# Antibody mutations at a mixed polar and hydrophobic site on a Leptospira protein

The site on this Leptospira PF13835 domain protein posed a familiar chemical problem: hydrophobic side chains lay among acids and bases, across helices and loops. An antibody Fv had to cover the greasy patches without burying unpartnered charges.

Target sequence: MNKPYDYAPSILRLLKGSINSESDAKIWKNLLDNEKPVREHFEKLGIFLHLDREDGYAFLRQTSDDESAESDEKLPVITRKLPLTKEETLFLILLRECIIEIEEKDPSGSILFRKEELSDKVSPFFSDLSDEIDRQKRFEKLLRKSEELGFVKQIEPETIRIEKLLKAKLTVSELEGLRGKFRLGTE

Starting Fv: VH: QVQLQQSGAELVKPGASVKLSCTPSGFSITDLIIQWVKQRPEQGLEWIGRILPKNGKTKYDPKFQGKATITADTSSNTAYLQLSSLTSEDTAVYYCASNDAEFFSGYSMEYWGQGTTVTVSS VL: DIEMTQSPSSLGVSVGEKVTMSCKSSQNLQLLSFRFQGLAWYQQKPGQSPKLLIYWASIRFSGVPDRFTGTGSGTDFTLTISSVKAEDLAVYYCQQGYSKIPTFGAGTKLELK

The two are predicted to dock like this:
């Protein structure tokens, strides 16, 4: 076959990053219409398509990263590790808590915050004795890192969406474990 | 578990100043936030202020502005509370308390020193 | 300033009895989410320094027995001791950690009969 299939745009887009049903509506529809051939394409390469129709997102990951961590380190793996600082990890924990809170009230809604609102909500969990300029720079740095990782997106200049795919990357069980560690950091 | 050792009791005259100390055992003070709390006889607790010894920044209750000065000396691993222009209203037990410097959980005070009694008497 | 009002001011109980005491704030103490209420409870036994019992309104600090339970949200909070022991003779203070300037309630004195 000499011409691209109708599903080629979804393959190329997924290689660039995650797809969100609201921001990427046209490509999202193409993916849903062609899920089977797209999934089969990546499976030939050992790549798993994670697609959540209810929450409206999709991304690529290695098959069973946890199973390959000990015995399969010698195998080539297209796996992105998360080299996070303690502050970055705390920020993601707080973003995950925001998802839990909003979904308890409105399980189908988008997780939207004004930038200032989100900053105000998370700031009490960081020391208030840092310089004001450093506090603003810290929030911007953490937000930019989270956007790079695909966990937040700026919809408008001052509106932030927390991406629901964070639920797949930081589960409730993992969140509970991390909260325990961050709580007793003086052990 | 952080253990905080405070300096001994003080008997001082009105108008004088006093400097109280607070030293963590087995921890660098730069890993902590140090807070100070006042308790007058048969009265409740009053928060005075806090310091982040890593950068020396402080926060005070406005009621203690000009009365209290909180400092830290990282080379001696010690935080200090200085009280100036002492009056009978400054007669109290003064506690230091600590928190982790990186994970500040709602301004609670996790570990407390034994307290230092200051008595202002003529 | 966030005012913290505790009631009752004192309470007499027998060993084994369930005890409930109240702490009310002048404003909502909710931070990020319902799980994060900026309220702490302290126990101060006679002649001792205060000891943290509960933070985030409901989370027991390390080493605190299961008989101590914090509940509540918004402006209304409760500390419950499910079965009082003789060693629980103390004054109990609530403290808001919502603002950068914490404030304490006046305390509830627990006395054993």
């Amino acid at each position: 076959m000499n011409k691209p299939y109708d599903y080629a745009p979804s393959i190329l887009r997924l290689l660039k990053g995650s797809i969100n049903s609201e921001s990427d509506a046209k490509i999202w529809k193409n993916l849903l219409d062609n899920e089977k051939p797209v999934r089969e394409h990546f499976e030939k390469l050992g790549i798993f398509l994670h697609l959540d129709r209810e929450d409206g997102y999709a991304f690529l990951r290695q098959t069973s990263d946890d199973e390959s961590a000990e015995s399969d380190e010698k195998l080539p793996v297209i796996t992105r590790k998360l080299p996070l600082t303690k502050e970055e990890t705390l920020f993601l924990i707080l973003l995950r808590e925001c998802i839990i809170e909003i979904e308890e009230k409105d399980p189908s809604g988008s997780i939207l915050f004004r930038k200032e609102e989100l900053s105000d909500k998370v700031s009490p969990f960081f020391s208030d004795l840092s310089d004001e300029i450093d506090r603003q720079k810290r929030f911007e740095k953490l937000l930019r890192k989270s956007e790079e990782l695909g966990f937040v997106k700026q919809i408008e200049p001052e509106t932030i969406r927390i991406e629901k795919l964070l639920k797949a990357k930081l589960t409730v069980s993992e969140l509970e474990g991390l909260r325990g560690k961050f709580r007793l950091g003086t052990e | 578990q952080v253990q905080l050792q405070q300096s001994g009791a003080e008997l001082v005259k009105p108008g004088a100043s006093v400097k109280l100390s607070c030293t963590p055992s087995g921890f660098s003070i730069t890993d902590l936030i140090i807070q100070w709390v006042k308790q007058r006889p048969e009265q409740g607790l009053e928060w005075i202020g806090r310091i982040l010894p890593k950068n020396g920044k402080t926060k005070y209750d406005p009621k203690f502005q000009g009365k209290a000065t909180i400092t830290a000396d990282t080379s001696s691993n010690t935080a200090y509370l200085q009280l100036s222009s002492l009056t009978s209203e400054d007669t109290a037990v003064y506690y230091c308390a600590s928190n982790d410097a990186e994970f500040f959980s709602g301004y609670s005070m996790e570990y407390w020193g034994q307290g230092t009694t200051v008595t202002v008497s003529s | 300033d966030i005012e913290m009002t505790q009631s009752p001011s004192s309470l007499g109980v027998s060993v084994g009895e369930k005890v409930t005491m109240s702490c009310k704030s002048s404003q909502n103490l909710q931070l990020l989410s319902f799980r994060f209420q900026g309220l702490a409870w302290y126990q101060q036994k006679p002649g001792q320094s205060p000891k943290l019992l509960i933070y985030w309104a409901s989370i027991r600090f390390s080493g605190v027995p299961d008989r101590f339970t914090g509940t509540g949200s918004g402006t209304d909070f409760t500390l419950t001791i499910s079965s009082v022991k003789a060693e629980d003779l103390a004054v109990y203070y609530c403290q808001q950690g919502y603002s950068k300037i914490p404030t304490f309630g006046a305390g509830t004195k627990l006395e054993l009969k």

All structures and binding effects described here were predicted by computation, not measured. Numbering runs sequentially along each chain, without antibody conventions. Each trial mutated the parent sequence, the best design so far, and was compared with it.

## Trial 1: heavy-chain T58G + S105K

Heavy-chain T58 (CDR-H2) grazed target L129, and S105 (CDR-H3) grazed target R183. Changing them to glycine and lysine was computed to be strongly unfavorable. No reliable pose emerged; glycine may have loosened its loop, or lysine been repelled by the arginine.

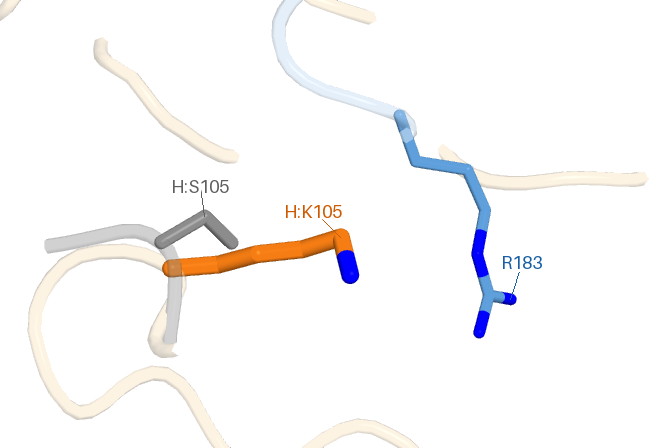
Heavy-chain S105K near target R183, with old side chains gray, new ones orange and target residues blue. In every panel, a dashed line is a polar contact in that particular model; some don't hold up in repeat predictions, and the text doesn't count them.

## Trial 2: heavy-chain S105N + light-chain S33I + F34P

Heavy-chain S105 was mutated with two CDR-L1 residues: light-chain S33, which lay against target E101, and F34, whose backbone hydrogen-bonded to it. The modelled interface improved, and this became the parent sequence. Light-chain I33 spread across target E97, C98 and E101, and P34 packed against E101, while heavy-chain N105 had no steady contact. Fuller coverage of the helix plausibly helped, though no mutation was isolated.

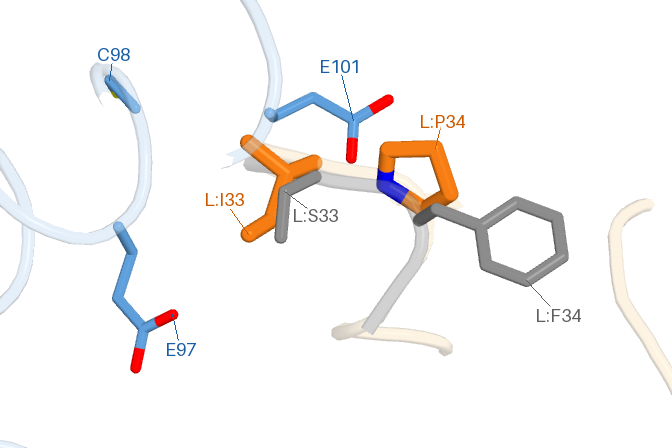
Light-chain S33I + F34P beside target E97, C98 and E101.

## Trial 3: light-chain L31V + P34M

Light-chain L31 rested on target P124 and F125, and P34 on target E101. With valine and methionine, the predicted effect was negative. Light-chain M34 restored the backbone hydrogen bond to E101, but V31 lost P124. Shorter reach or the loss of proline's rigidity may have outweighed that bond.

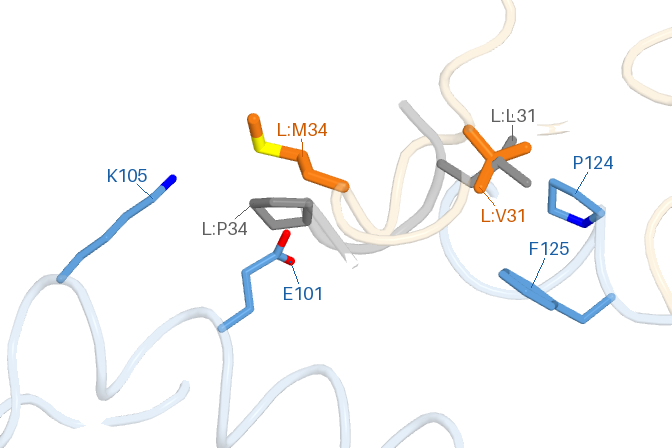
Light-chain L31V + P34M with target E101, K105, P124 and F125.

## Trial 4: heavy-chain Y107H + light-chain F36I + Y55Q

Heavy-chain Y107 had no steady contact in this parent. Light-chain F36 covered target E97, F125 and L184, and framework Y55 brushed target R183 and G185. The triple mutant was expected to be a much weaker binder. Light-chain I36 kept only F125, Q55 had no stable partner, and heavy-chain H107 just reached target D128. Losing broad aromatic surfaces was a likely cost.

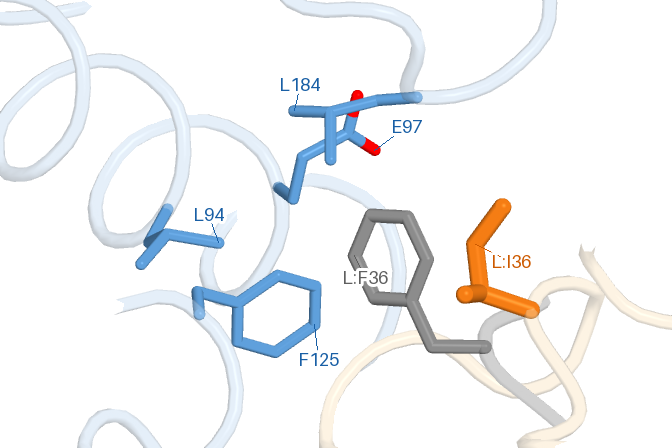
Light-chain F36I among target L94, E97, F125 and L184.

## Trial 5: heavy-chain T58F + light-chain F36M + Y55D

Heavy-chain T58 skimmed target L129, while light-chain F36 and Y55 lay by target L184 and G185, respectively. The modelled interface deteriorated sharply on replacing them. The pose shifted: light-chain M36 held only target F125, D55 found no steady partner, and heavy-chain F58 gained nothing. Flexible methionine may have been a poor substitute for a flat ring.

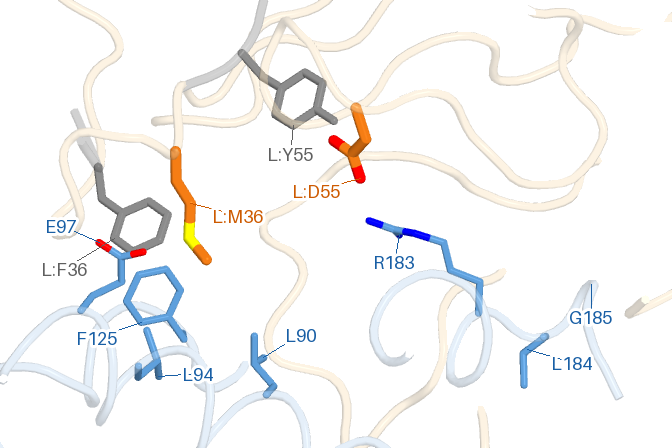
Light-chain F36M + Y55D with target E97, F125, R183, L184 and neighbors.

## Trial 6: heavy-chain F103S + F104Y

In CDR-H3, heavy-chain F103 packed against target K86, L90 and F182, while F104 skimmed target P124 through D128. Serine and tyrosine left predicted binding essentially unchanged, and the parent stayed. Heavy-chain Y104 took over the old F103 contacts and added target R183, as S103 moved toward target F125. Apparently either position could supply the ring for this patch.

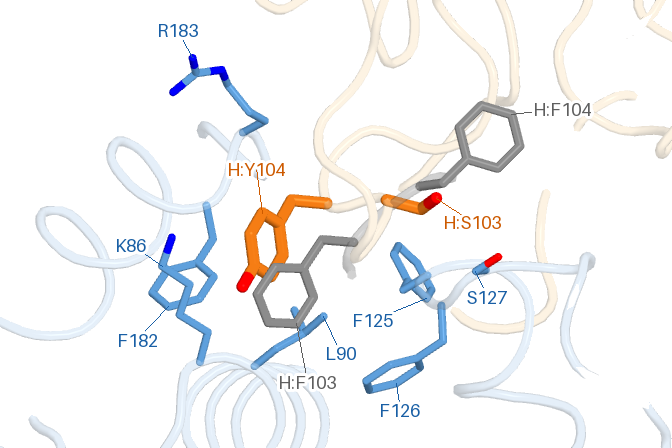
Heavy-chain F103S + F104Y near target K86, L90 and F182, with the old binder laid onto the new pose.

## Trial 7: heavy-chain F103Y + light-chain L31F + F36L

Heavy-chain F103 occupied the patch around target F182; light-chain L31 and F36 both touched target F125. The combination was computed to be unfavorable. Heavy-chain Y103 hydrogen-bonded to target K86 but left L90, and the salt bridge from heavy-chain E102 to K86 disappeared. Light-chain F31 kept the same partners, while L36 lost target E97. The new bond apparently could not offset these losses.

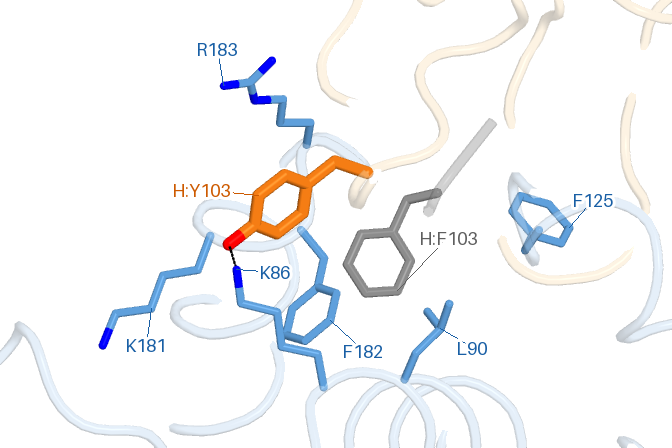
Heavy-chain F103Y with target K86, L90, F182 and neighbors.

## Trial 8: heavy-chain L52V + light-chain Y55V

Heavy-chain L52 leaned on target L129, and light-chain Y55 lightly touched target R183 and G185. Shortening both to valine had a strongly negative predicted effect. No pose could be assigned with confidence, so lost reach on either side remained only a guess.

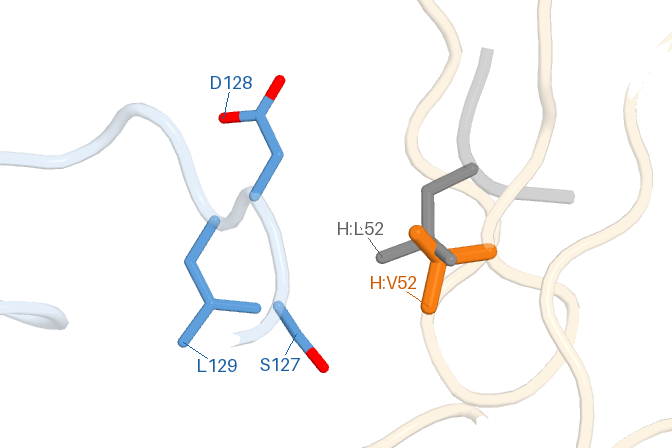
Heavy-chain L52V near target S127, D128 and L129.

## Trial 9: heavy-chain K57M + F104V + light-chain L32F

Heavy-chain K57 lay on target L129, F104 skimmed the target's P124–D128 stretch, and light-chain L32 nestled among target L94, C98, K121 and F125. This variant was expected to bind more weakly. Heavy-chain M57 added target S130 and V104 packed against F126 and S127, but light-chain F32 lost L94 and F125. The ring perhaps fitted that recess less well than leucine.

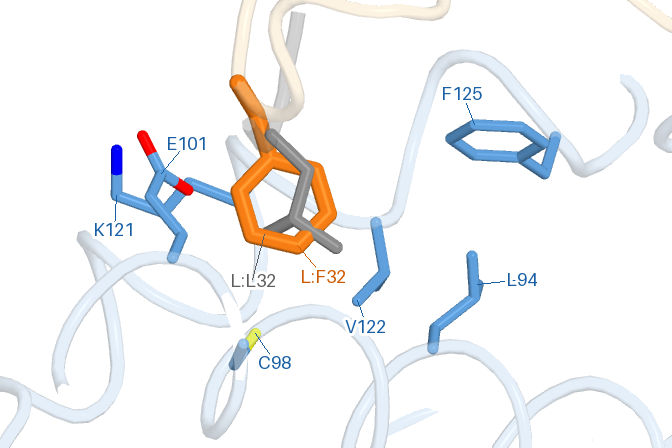
Light-chain L32F among target L94, C98, K121, F125 and neighbors.

## Trial 10: heavy-chain I33S + R50I + N55Q

Heavy-chain I33 (CDR-H1) made no steady contact, R50 formed a salt bridge with target D128 and lay against L129, and N55 hydrogen-bonded to the L129 backbone. Mutating all three made the modelled interface deteriorate. The pose moved, I50 only grazed L129, and neither S33 nor Q55 engaged. New CDR-H3 bonds apparently did not repay the lost polar anchors.

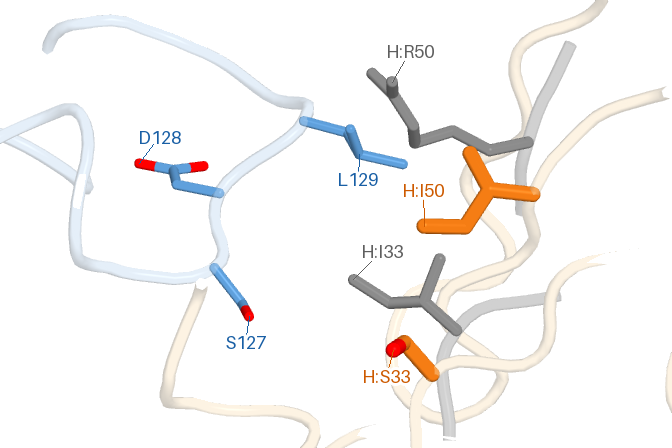
Heavy-chain R50I + I33S near target S127, D128 and L129.

## Trial 11: light-chain R35M + Y55H

Light-chain R35 paired with target E97, hydrogen-bonded to the L184 backbone and lay against R179 despite their like charges; Y55 brushed target R183 and G185. The predicted effect of methionine and histidine was negative. In a shifted pose, M35 touched target I93 and R179, and H55 bonded to the target F182 backbone. Heavy-chain salt bridges to target K86 and R183 vanished, suggesting that the old residues helped orient the Fv.

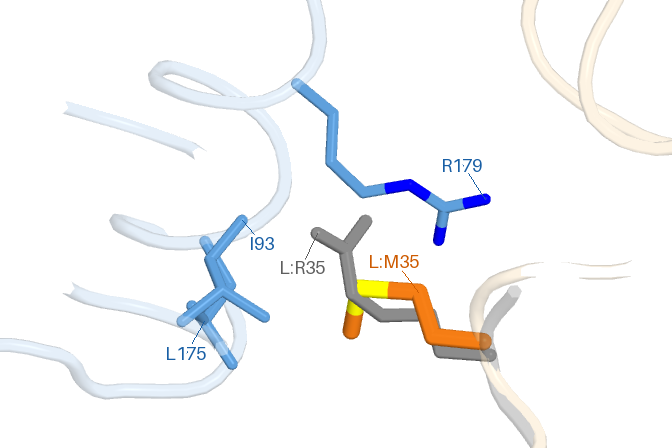
Light-chain R35M near target I93, L175 and R179, with the old binder laid onto the new pose.

## Trial 12: heavy-chain T58F + light-chain F36K

Heavy-chain T58 sat at the edge of target L129, and light-chain F36 covered target E97, F125 and L184. The pair of mutations was computed to be highly unfavorable, leaving no dependable pose. Burying a lysine could have been costly despite nearby E97, though T58F was equally suspect.

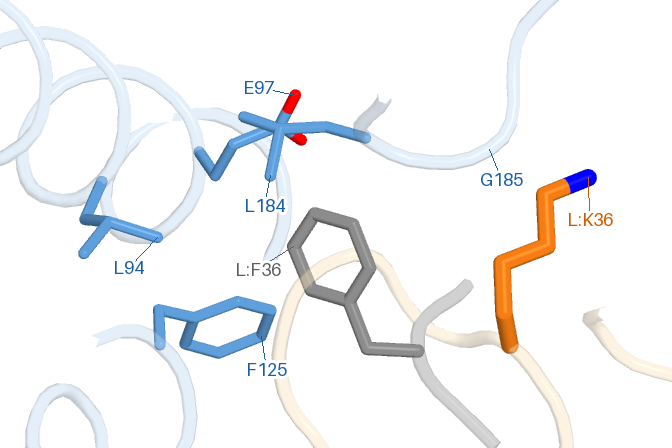
Light-chain F36K with target E97, F125, L184 and neighbors.

## Trial 13: heavy-chain F103M + F104E + light-chain I33N

Heavy-chain F103 contacted target K86, L90 and F182, F104 skirted target P124–D128, and light-chain I33 covered target E97, C98 and E101. A weaker binder was expected from these replacements. Heavy-chain M103 lost L90, E104 brought its charge close to D128, and light-chain N33 retained only E101. Repulsion and thinner packing were both plausible causes.

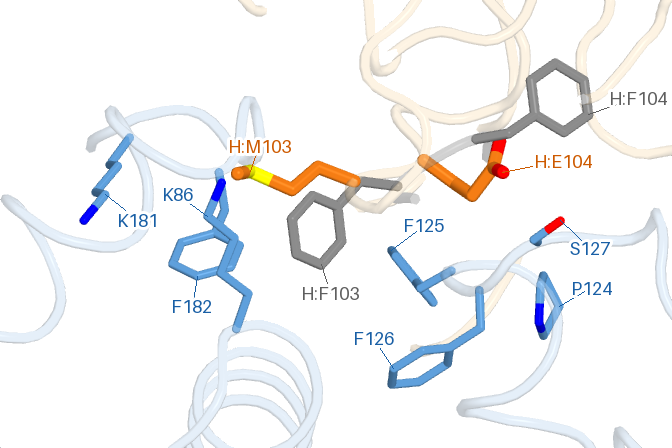
Heavy-chain F103M + F104E with target K86, F125, F126, S127, F182 and neighbors.

## Trial 14: heavy-chain N105Q + light-chain R35F

Heavy-chain N105 had no steady partner, whereas light-chain R35 engaged target E97, R179 and L184. With glutamine and phenylalanine, the modelled interface deteriorated severely. Heavy-chain Q105 stayed unengaged, and light-chain F35 settled on target I93. As with R35M, the pose shifted and the salt bridges to target K86 and R183 broke, suggesting that arginine's polar contacts helped set the docking position.

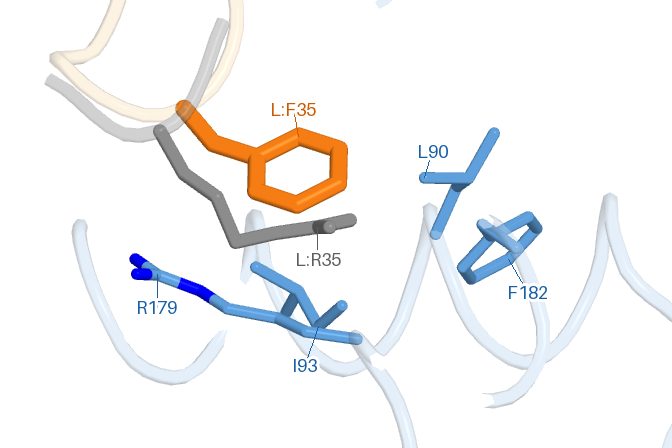
Light-chain R35F near target L90, I93, R179 and F182, with the old binder laid onto the new pose.

## Trial 15: heavy-chain Y107L + light-chain F36Y

Heavy-chain Y107 lacked a steady contact, and light-chain F36 lay across target E97, F125 and L184. Leucine and tyrosine had a positive predicted effect and were carried forward. Light-chain Y36 kept that packing and hydrogen-bonded to E97, which lost its salt bridge with light-chain R35. Heavy-chain L107 remained unengaged, but light-chain K100 gained packing and a backbone hydrogen bond at target P124. Either gain could have contributed.

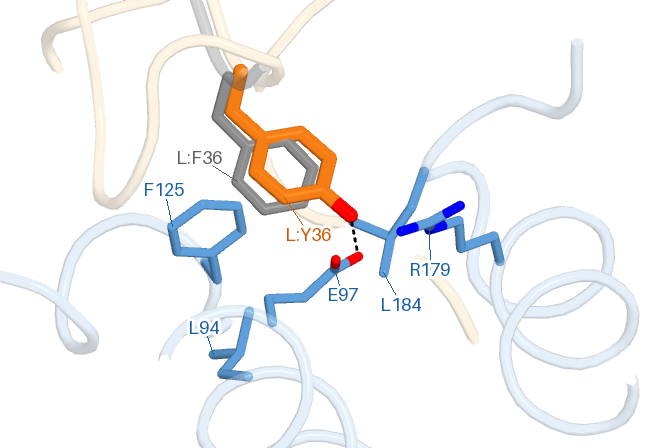
Light-chain F36Y with target E97, F125, L184 and neighbors.

## Trial 16: heavy-chain L107G + light-chain Y36F

Heavy-chain L107 had no stable partner, while light-chain Y36 hydrogen-bonded to target E97. Glycine and phenylalanine were computed to be roughly neutral, so the parent was retained. Heavy-chain G107 stayed unengaged and light-chain F36 kept the packing. Light-chain K100 lost its backbone bonds, but R35 regained target E97 and heavy-chain F104 packed against target P124 and F125. These exchanges may have cancelled, leaving the hydroxyl's value uncertain.

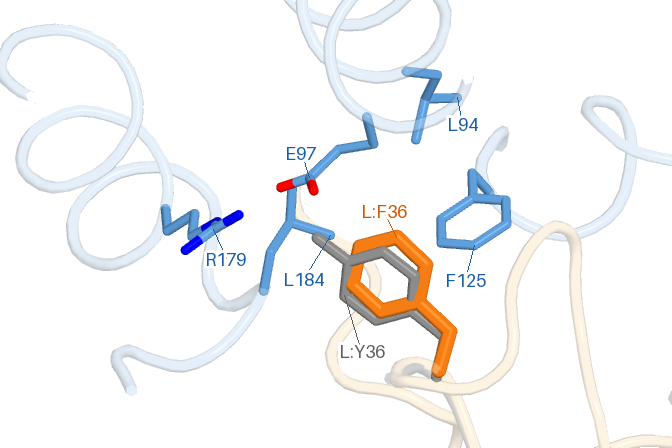
Light-chain Y36F with target E97, F125, L184 and neighbors.

## The final design

The best design came from trial 15 and carried heavy-chain S105N + Y107L and light-chain S33I + F34P + F36Y. It was expected to be a much stronger binder than the starting Fv, with a confidently modelled interface.

Final Fv: VH: QVQLQQSGAELVKPGASVKLSCTPSGFSITDLIIQWVKQRPEQGLEWIGRILPKNGKTKYDPKFQGKATITADTSSNTAYLQLSSLTSEDTAVYYCASNDAEFFNGLSMEYWGQGTTVTVSS VL: DIEMTQSPSSLGVSVGEKVTMSCKSSQNLQLLIPRYQGLAWYQQKPGQSPKLLIYWASIRFSGVPDRFTGTGSGTDFTLTISSVKAEDLAVYYCQQGYSKIPTFGAGTKLELK

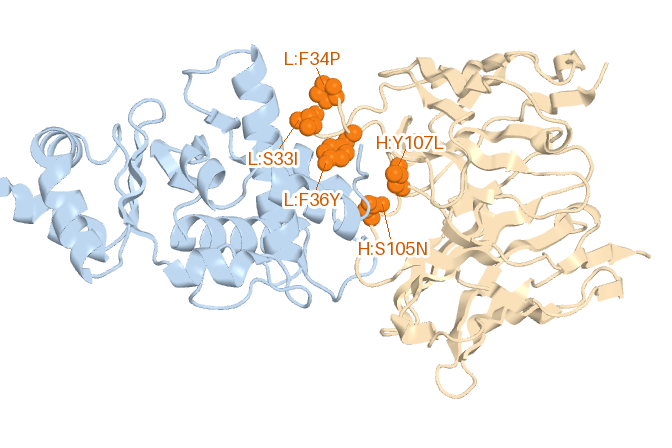
The final complex, target pale blue and binder pale orange, with side chains that differ from the start as orange spheres.

## What the target wants

The predictions favored hydrophobic coverage around target F125 and the helix bearing E97: leucines at light-chain 31 and 32, isoleucine at 33, proline at 34, and tyrosine or phenylalanine at 36. They also favored a CDR-H3 ring, at heavy-chain 103 or 104, against target K86 and F182.

Polar anchors surrounded this core. Heavy-chain R50 paired with target D128, E102 with K86 and E110 with R183, while heavy-chain N55 and light-chain R35 and K100 bonded to target backbone. Heavy-chain L52 and K57 covered target L129.

Mutations always came in groups, so individual blame remained tentative. Still, the predictions argued against a nonaromatic residue at light-chain 36, a hydrophobic one at 35, an acid near target D128, and replacing heavy-chain T58 or light-chain Y55, however slight their contacts looked.